Engineer: The target is 4-hydroxy-4-methyl-2-oxoglutarate aldolase from unclassified Betaproteobacteria: MTMFKTADLYDAHGDQVHVLAPMLRHFGGTQRFCGTIATLAVYEDNLLVHEQLKEPGKGRVIVIDGAGSLRAAIVGDILAQRAKDMGYVGFVINGCVRDVADCARIEIGLMAIAANPTRPKKKGFGERALPLAFGGVKFVPGDWLYADEDGVLVCARKLV

The starting design is a 70-residue minibinder: DDDDDDDDDDDRREERELRRLLRGVRNWKRNQRRTWGLFDDPEEAERALEAIDRLERTAERRIERRRRRR

Here is the predicted structure of the unmutated complex.
Amino acid sequence: MTMFKTADLYDAHGDQVHVLAPMLRHFGGTQRFCGTIATLAVYEDNLLVHEQLKEPGKGRVIVIDGAGSLRAAIVGDILAQRAKDMGYVGFVINGCVRDVADCARIEIGLMAIAANPTRPKKKGFGERALPLAFGGVKFVPGDWLYADEDGVLVCARKLV
Amino acid sequence: DDDDDDDDDDDRREERELRRLLRGVRNWKRNQRRTWGLFDDPEEAERALEAIDRLERTAERRIERRRRRR
């Protein structure tokens, strides 16, 4: 992993980077990660996360728009571990996560609004591979995402 | 067959869950429309709404089917 700081990337590339509103916390074992974006739009449901994780991660970040729902978690420790095992570097979730004590021991990025013990449904509500928009930023499949302790940047091109 | 009351309770619970889903999805759609200016391409913006539109229609259809069965 190339050592970067989001603040340095912003200073160097400011007109090309888009800063996510400060709405997410870190819950994973790593707080610095970057990669190209894979997208999910889901509503209180995680079946499509299971489907995504059948694909090799190839260093991607999974961005999930869960509509900001605080009613249920989307990802827990089992899916976070599976994502790491499949070669994903992190999640950025407009929604909640569960099993956060266990998630903190898994060496993957995991950013979300908050913890919530409530289990999601598995009905398949949602879609993969579409553009997303939340927190003042669009997330297009294949764009680059950079995350650290200060926050999240998105850029259409690779910065490091 | 002593499960008639249980079937009614399950059906009402399922309808309440679908109506809650529909309200949440409609709020999501409203919020997503406010992000239209983030997209340079109208087609990209439409794609960003596709999942939400489909989910809204699915919820509406399931509620309507349950109403007809009552």

What does the site look like?

Analyst: Every structure and outcome here is computed, not measured. Two binder helices lie across target strands and loops. The first sets Trp28 against target Ala41, Val42, Tyr43, Asp65 and Ala67. The second runs along target Phe125, Glu127 and Pro131.

Engineer: Each variant builds on the incumbent, the best design so far. Where does R20Q, E44K, R54E and L55I land against the start?

Analyst: Far below it, with no reliable pose predicted. Binder Glu44 and Arg54 originally form salt bridges with target Lys138 and Glu127. Reversing both charges may cause repulsion, though no change is isolated.

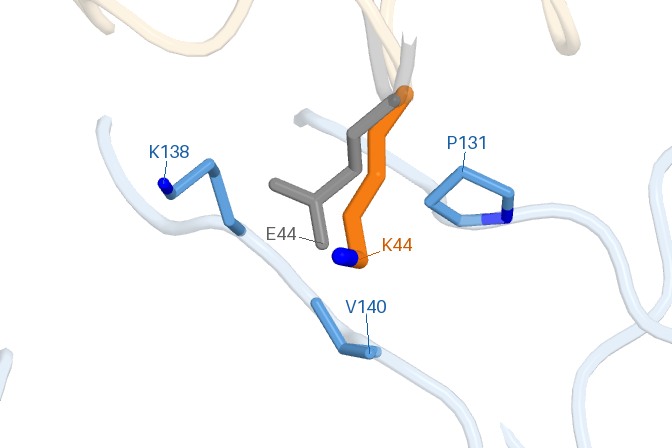
E44K near target Pro131, Lys138 and Val140, with the old side chain gray, the new one orange and target residues blue. Each close-up shows one of several predicted models, with close polar atoms joined by dashes; a bond that most other predictions lack is treated as absent in the text.

Engineer: I need to match the incumbent at least. Does G24Y, W28G and L38E clear that bar?

Analyst: No, it is predicted to fall far short, without a dependable pose. Glycine removes binder Trp28's broad packing, and glutamate puts a charge where Leu38 meets target Gly136 and Val137. Either could hurt.

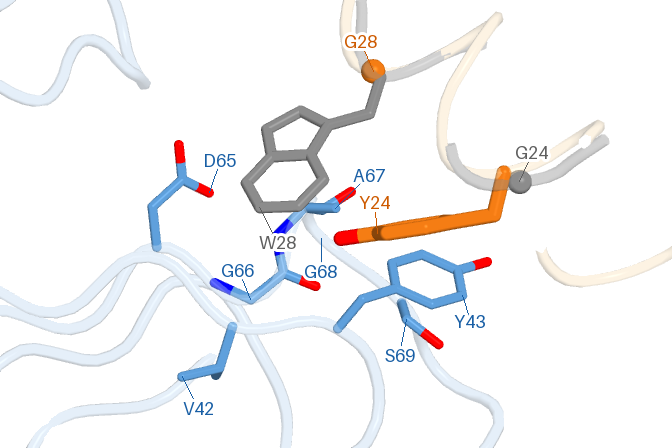
W28G and G24Y, overlaid on the earlier pose, near target Tyr43, Asp65 and Ala67.

Engineer: Does L55A enhance affinity?

Analyst: No, predicted affinity is greatly diminished. On the second helix, Leu55 rests against target Phe125, which alanine hardly reaches. Binder Thr58 picks up that ring but apparently cannot replace the larger hydrophobic side chain.

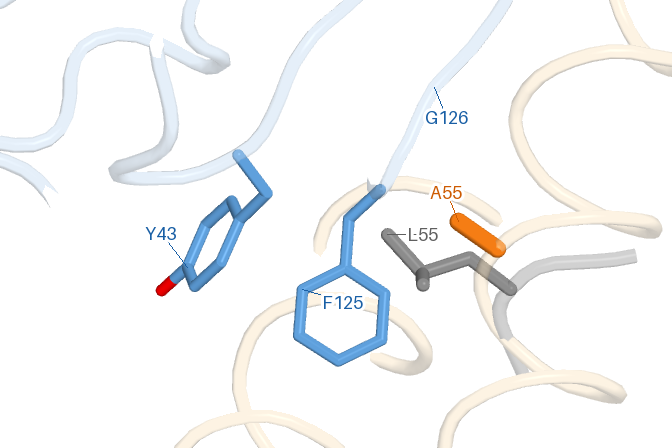
L55A beside target Tyr43, Phe125 and Gly126.

Engineer: Does W28L weaken or strengthen the grip?

Analyst: It sharply weakens the modelled grip, leaving the pose uncertain. Leucine is hydrophobic too, but probably cannot cover the same surface, and it lacks the ring NH for a hydrogen bond to target Asp65.

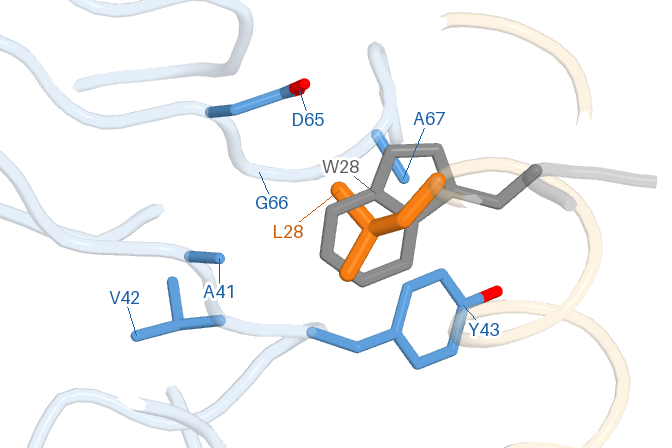
W28L beside target Val42, Tyr43 and Asp65.

Engineer: Where does A48Q land?

Analyst: Far below the incumbent in the predictions. Binder Ala48 fits against target Pro131, whereas glutamine only grazes that area. The spot seems ill suited to a long polar side chain, even though binder Gln32 gains a hydrogen bond.

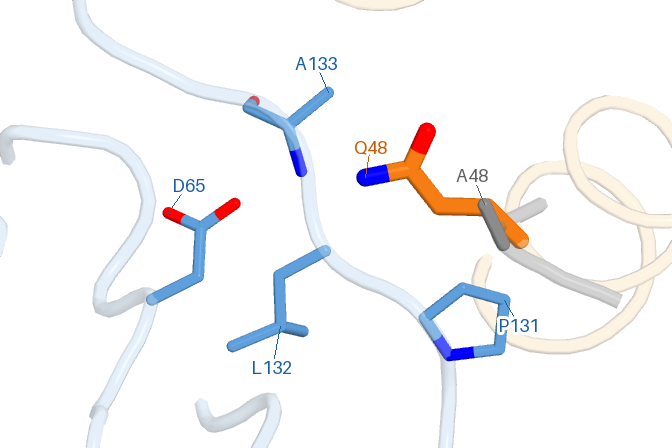
A48Q near target Asp65, Pro131, Leu132 and Ala133.

Engineer: Is R20M, G24R, R54N and L55A at least as good as the incumbent?

Analyst: No, it is predicted to be far worse, with no trustworthy pose. It repeats the damaging L55A and removes the charge that pairs with target Glu127, so both may contribute.

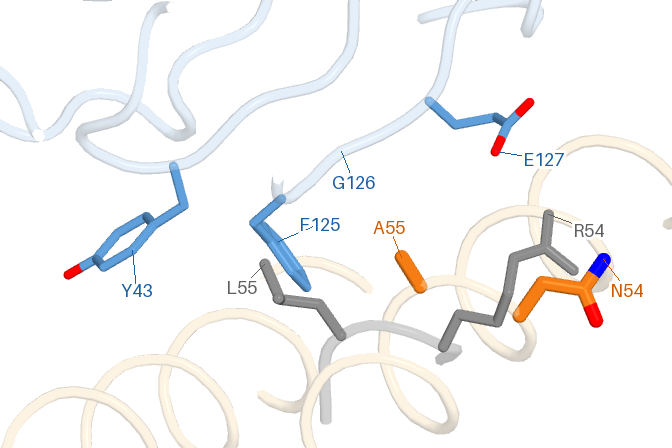
L55A and R54N near target Phe125 and Glu127.

Engineer: Does E44F enhance affinity?

Analyst: Yes, predicted affinity rises greatly, making this the incumbent. Position 44, on the second helix, trades its salt bridge to target Lys138 for contact with Val140, keeping Pro131. The pose shifts: binder Trp36 meets target Pro131 and Leu132, binder Gln32 hydrogen-bonds to the target's Ala133 backbone, and binder Leu38 loses its packing. The gain may come from that rearrangement.

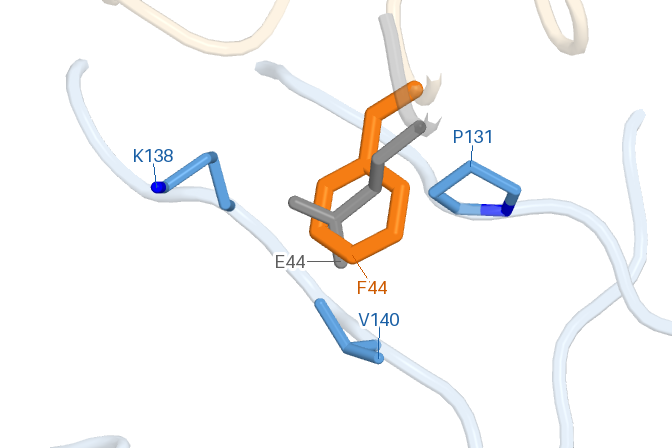
E44F beside target Pro131, Lys138 and Val140.

Engineer: With E44F carried forward, do T35W, F39Y, D41Y and R47L tighten or loosen the grip?

Analyst: They loosen the predicted grip greatly. Binder Asp41's salt bridge to target Lys138 disappears, as does Arg47's hydrogen bond to the target's Ala129 backbone. In the binder's loop, Tyr39 only brushes a surface that Phe39 covers. These losses plausibly add up.

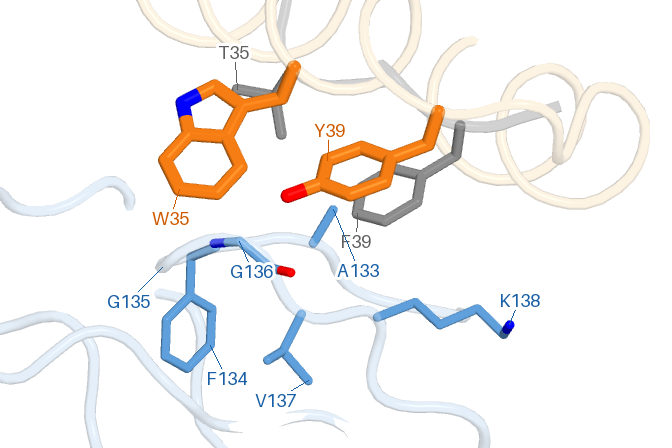
F39Y and T35W near target Ala133, Gly136, Val137 and Lys138.

Engineer: Where does E17Y, G24M, F39D and R54A rank?

Analyst: Far below the incumbent, as modelled. Salt bridges to target Lys121 and Glu127 vanish, binder Asp39 makes no lasting contact, and a shifted pose draws Trp28 off target Val42 and Tyr43. New packing by binder Met24 apparently cannot compensate.

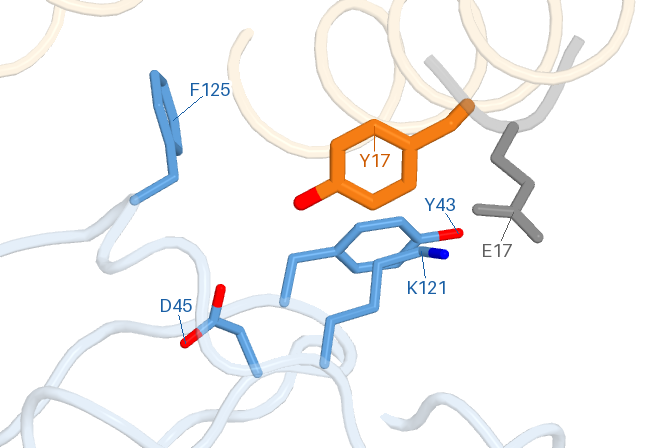
E17Y near target Tyr43, Lys121 and Phe125.

Engineer: Does A51I, R54E and R62K meet the incumbent's standard?

Analyst: No, it is predicted to fall far short, and no clear pose emerges. Isoleucine may crowd binder Ala51's place against target Glu127 and Leu130, while binder Glu54 may repel that same glutamate.

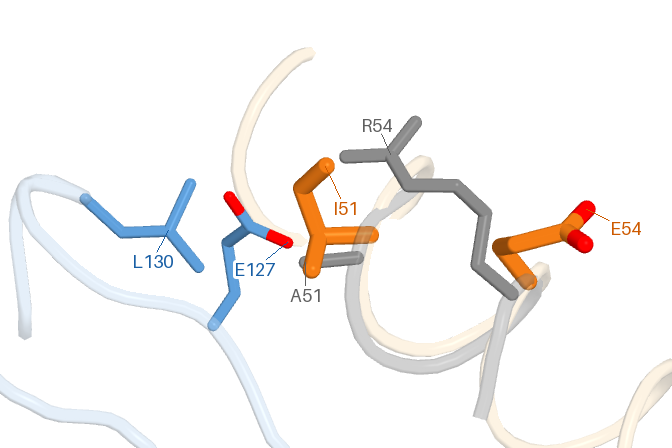
A51I and R54E beside target Glu127 and Leu130.

Engineer: Do T35I, E50G and I52L enhance affinity?

Analyst: Yes, computed affinity improves, and all three join the incumbent. Binder Ile35 keeps threonine's contact with target Ala133, which binder Phe39 now also reaches. Positions 50 and 52 make no stable target contact before or after. A more hydrophobic partner may suit the alanine's methyl group, but the credit cannot be divided.

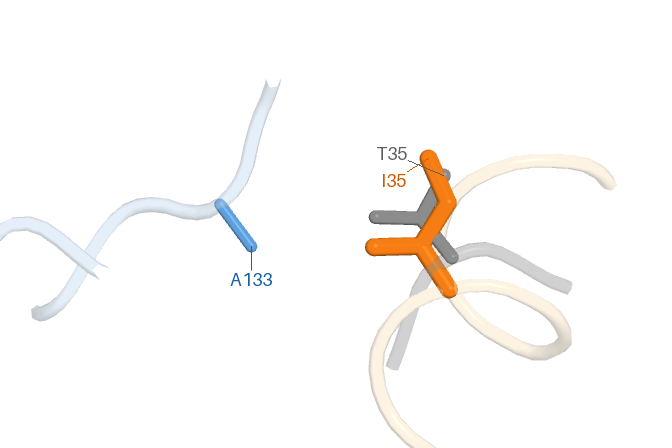
T35I beside target Ala133.

Engineer: Do L21A, A48S and R65E weaken or strengthen the grip?

Analyst: Neither, the predicted grip is essentially unchanged, so the incumbent stays. Binder Ala21 keeps target Tyr43 but loses Phe125, while binder Ser48 hydrogen-bonds to the target's Pro131 backbone. Those effects may cancel. Binder position 65 stays off the interface.

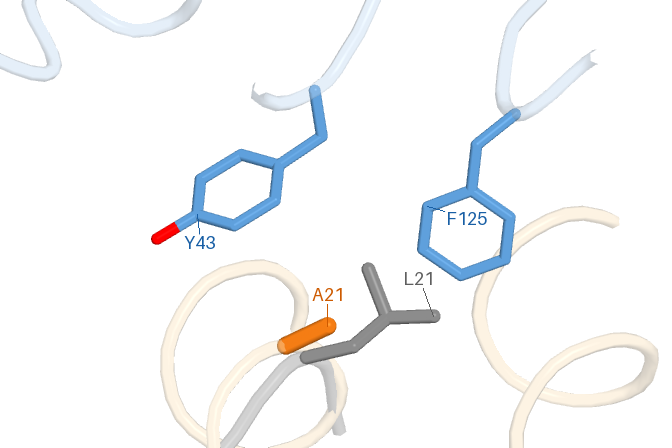
L21A beside target Tyr43 and Phe125.

Engineer: Where does F44G land?

Analyst: On par in the predictions, and it is not adopted. Glycine loses target Val140 and scarcely reaches Pro131. The ring thus looks dispensable here, suggesting that E44F helps mainly by removing glutamate.

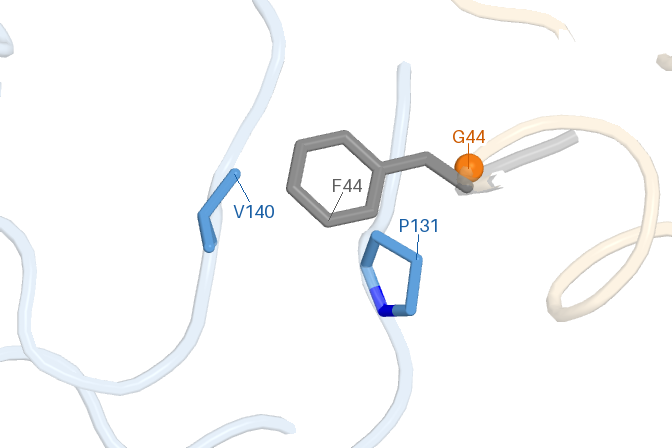
F44G beside target Pro131 and Val140.

Engineer: Does G24I, W28R, Q32Y and F39W at least match the incumbent?

Analyst: No, it is predicted to be far worse, with no convincing pose. A flexible, charged arginine probably replaces binder Trp28 poorly, and Gln32's hydrogen bond to target Ala133 is also at stake. Neither effect is isolated.

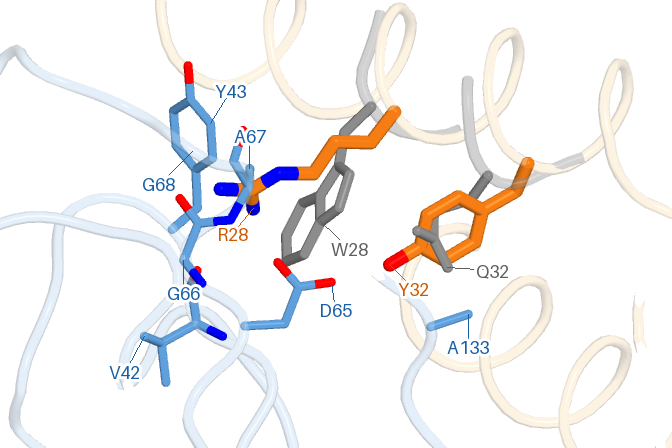
W28R and Q32Y, overlaid on the earlier pose, near target Tyr43, Asp65 and Ala133.

Engineer: Does G37A enhance affinity?

Analyst: No, predicted affinity is comparable, and the incumbent stands. Alanine generally favors helices, but neither residue at this first-helix position holds a contact with the target.

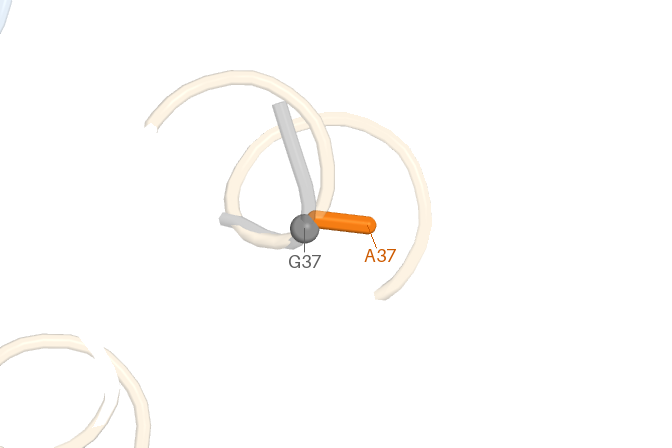
G37A, with no target residue close enough to draw.

Engineer: What do E14D, L21A, F44G and A59V do to the grip?

Analyst: They strengthen the predicted grip, and all four are kept. Binder Ala21 gives up target Phe125, but Val59 reaches it from the second helix, where Ala59 does not. Binder Arg62 gains a hydrogen bond to the target's Lys123 backbone. Binder Gly44 sheds packing, and position 14 remains out of contact. Val59 is a plausible contributor, though untested alone.

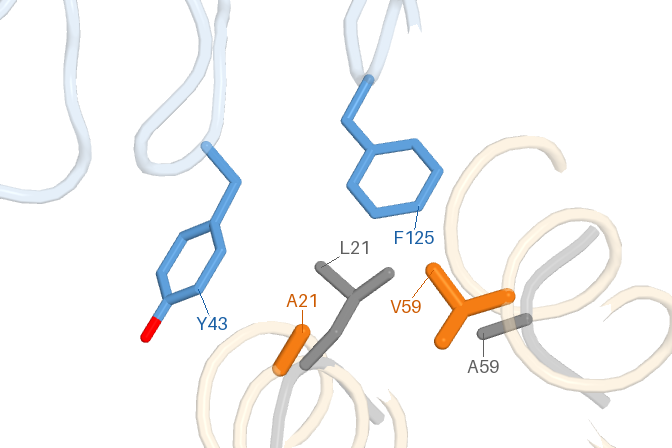
L21A and A59V beside target Tyr43 and Phe125.

Engineer: Where does R13E, W28N and A48V stand?

Analyst: Far below the incumbent, by prediction. Of tryptophan's partners, binder Asn28 retains only target Ala67, and binder Gln32 loses its hydrogen bond. That likely outweighs Val48's packing against target Pro131. Binder position 13 has no lasting contact either way.

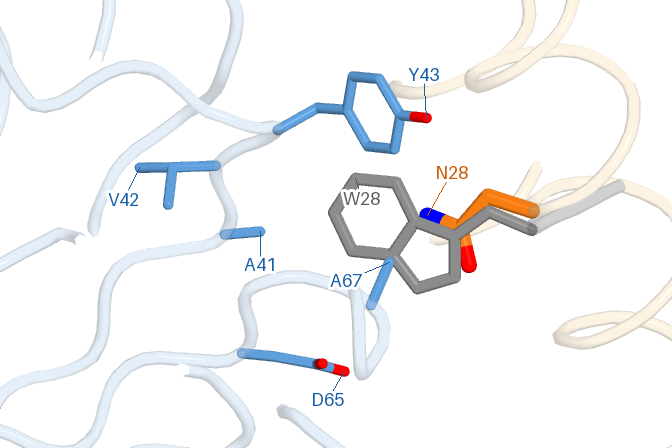
W28N near target Val42, Tyr43, Asp65 and Ala67.

Engineer: Does Q32L clear the incumbent's bar?

Analyst: No, predicted binding falls far short. Leucine touches target Leu132 but cannot hydrogen-bond to the Ala133 backbone. The pose shifts, and binder Trp36 leaves target Pro131 and Leu132, suggesting that glutamine holds the first helix in register.

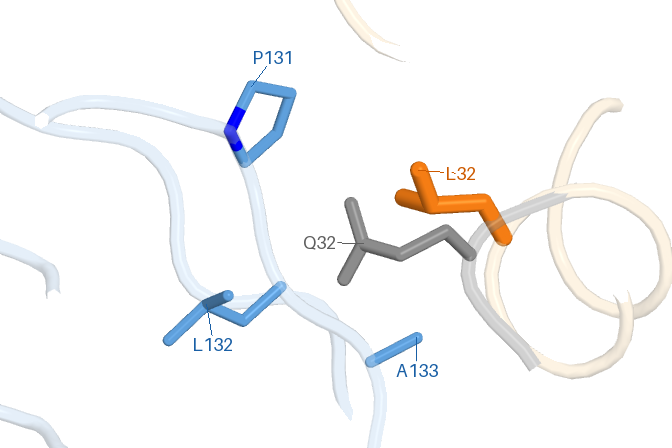
Q32L, with the old binder overlaid on the new pose, near target Pro131, Leu132 and Ala133.

Engineer: Which design is best overall?

Analyst: The one carrying E14D, L21A, T35I, E44G, E50G, I52L and A59V, predicted to bind far better than the start: DDDDDDDDDDDRRDERELRRALRGVRNWKRNQRRIWGLFDDPEGAERALGALDRLERTVERRIERRRRRR

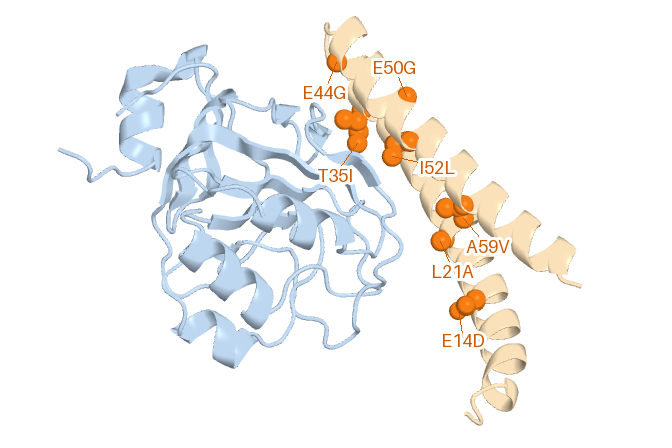
The final complex, with the target pale blue, the binder pale orange and side chains that differ from the start as orange spheres.

Engineer: What does this target want from a binder?

Analyst: The predictions favor tryptophan at binder position 28 against the target patch around Tyr43, glutamine at 32 for the target's Ala133 backbone, and a substantial hydrophobic side chain such as leucine at 55 for target Phe125. Position 48 appears to prefer a small residue, while 44 accepts phenylalanine or glycine and seems better without glutamate.

Grouped changes give less certain support to binder Ile35, Phe39, Ala51 and Val59, and to salt bridges from binder Glu17, Asp41 and Arg54 to target Lys121, Lys138 and Glu127, respectively. The predictions argue against replacing binder Trp28, trimming Leu55 to alanine, putting a long side chain at 48 or losing Gln32's hydrogen bond.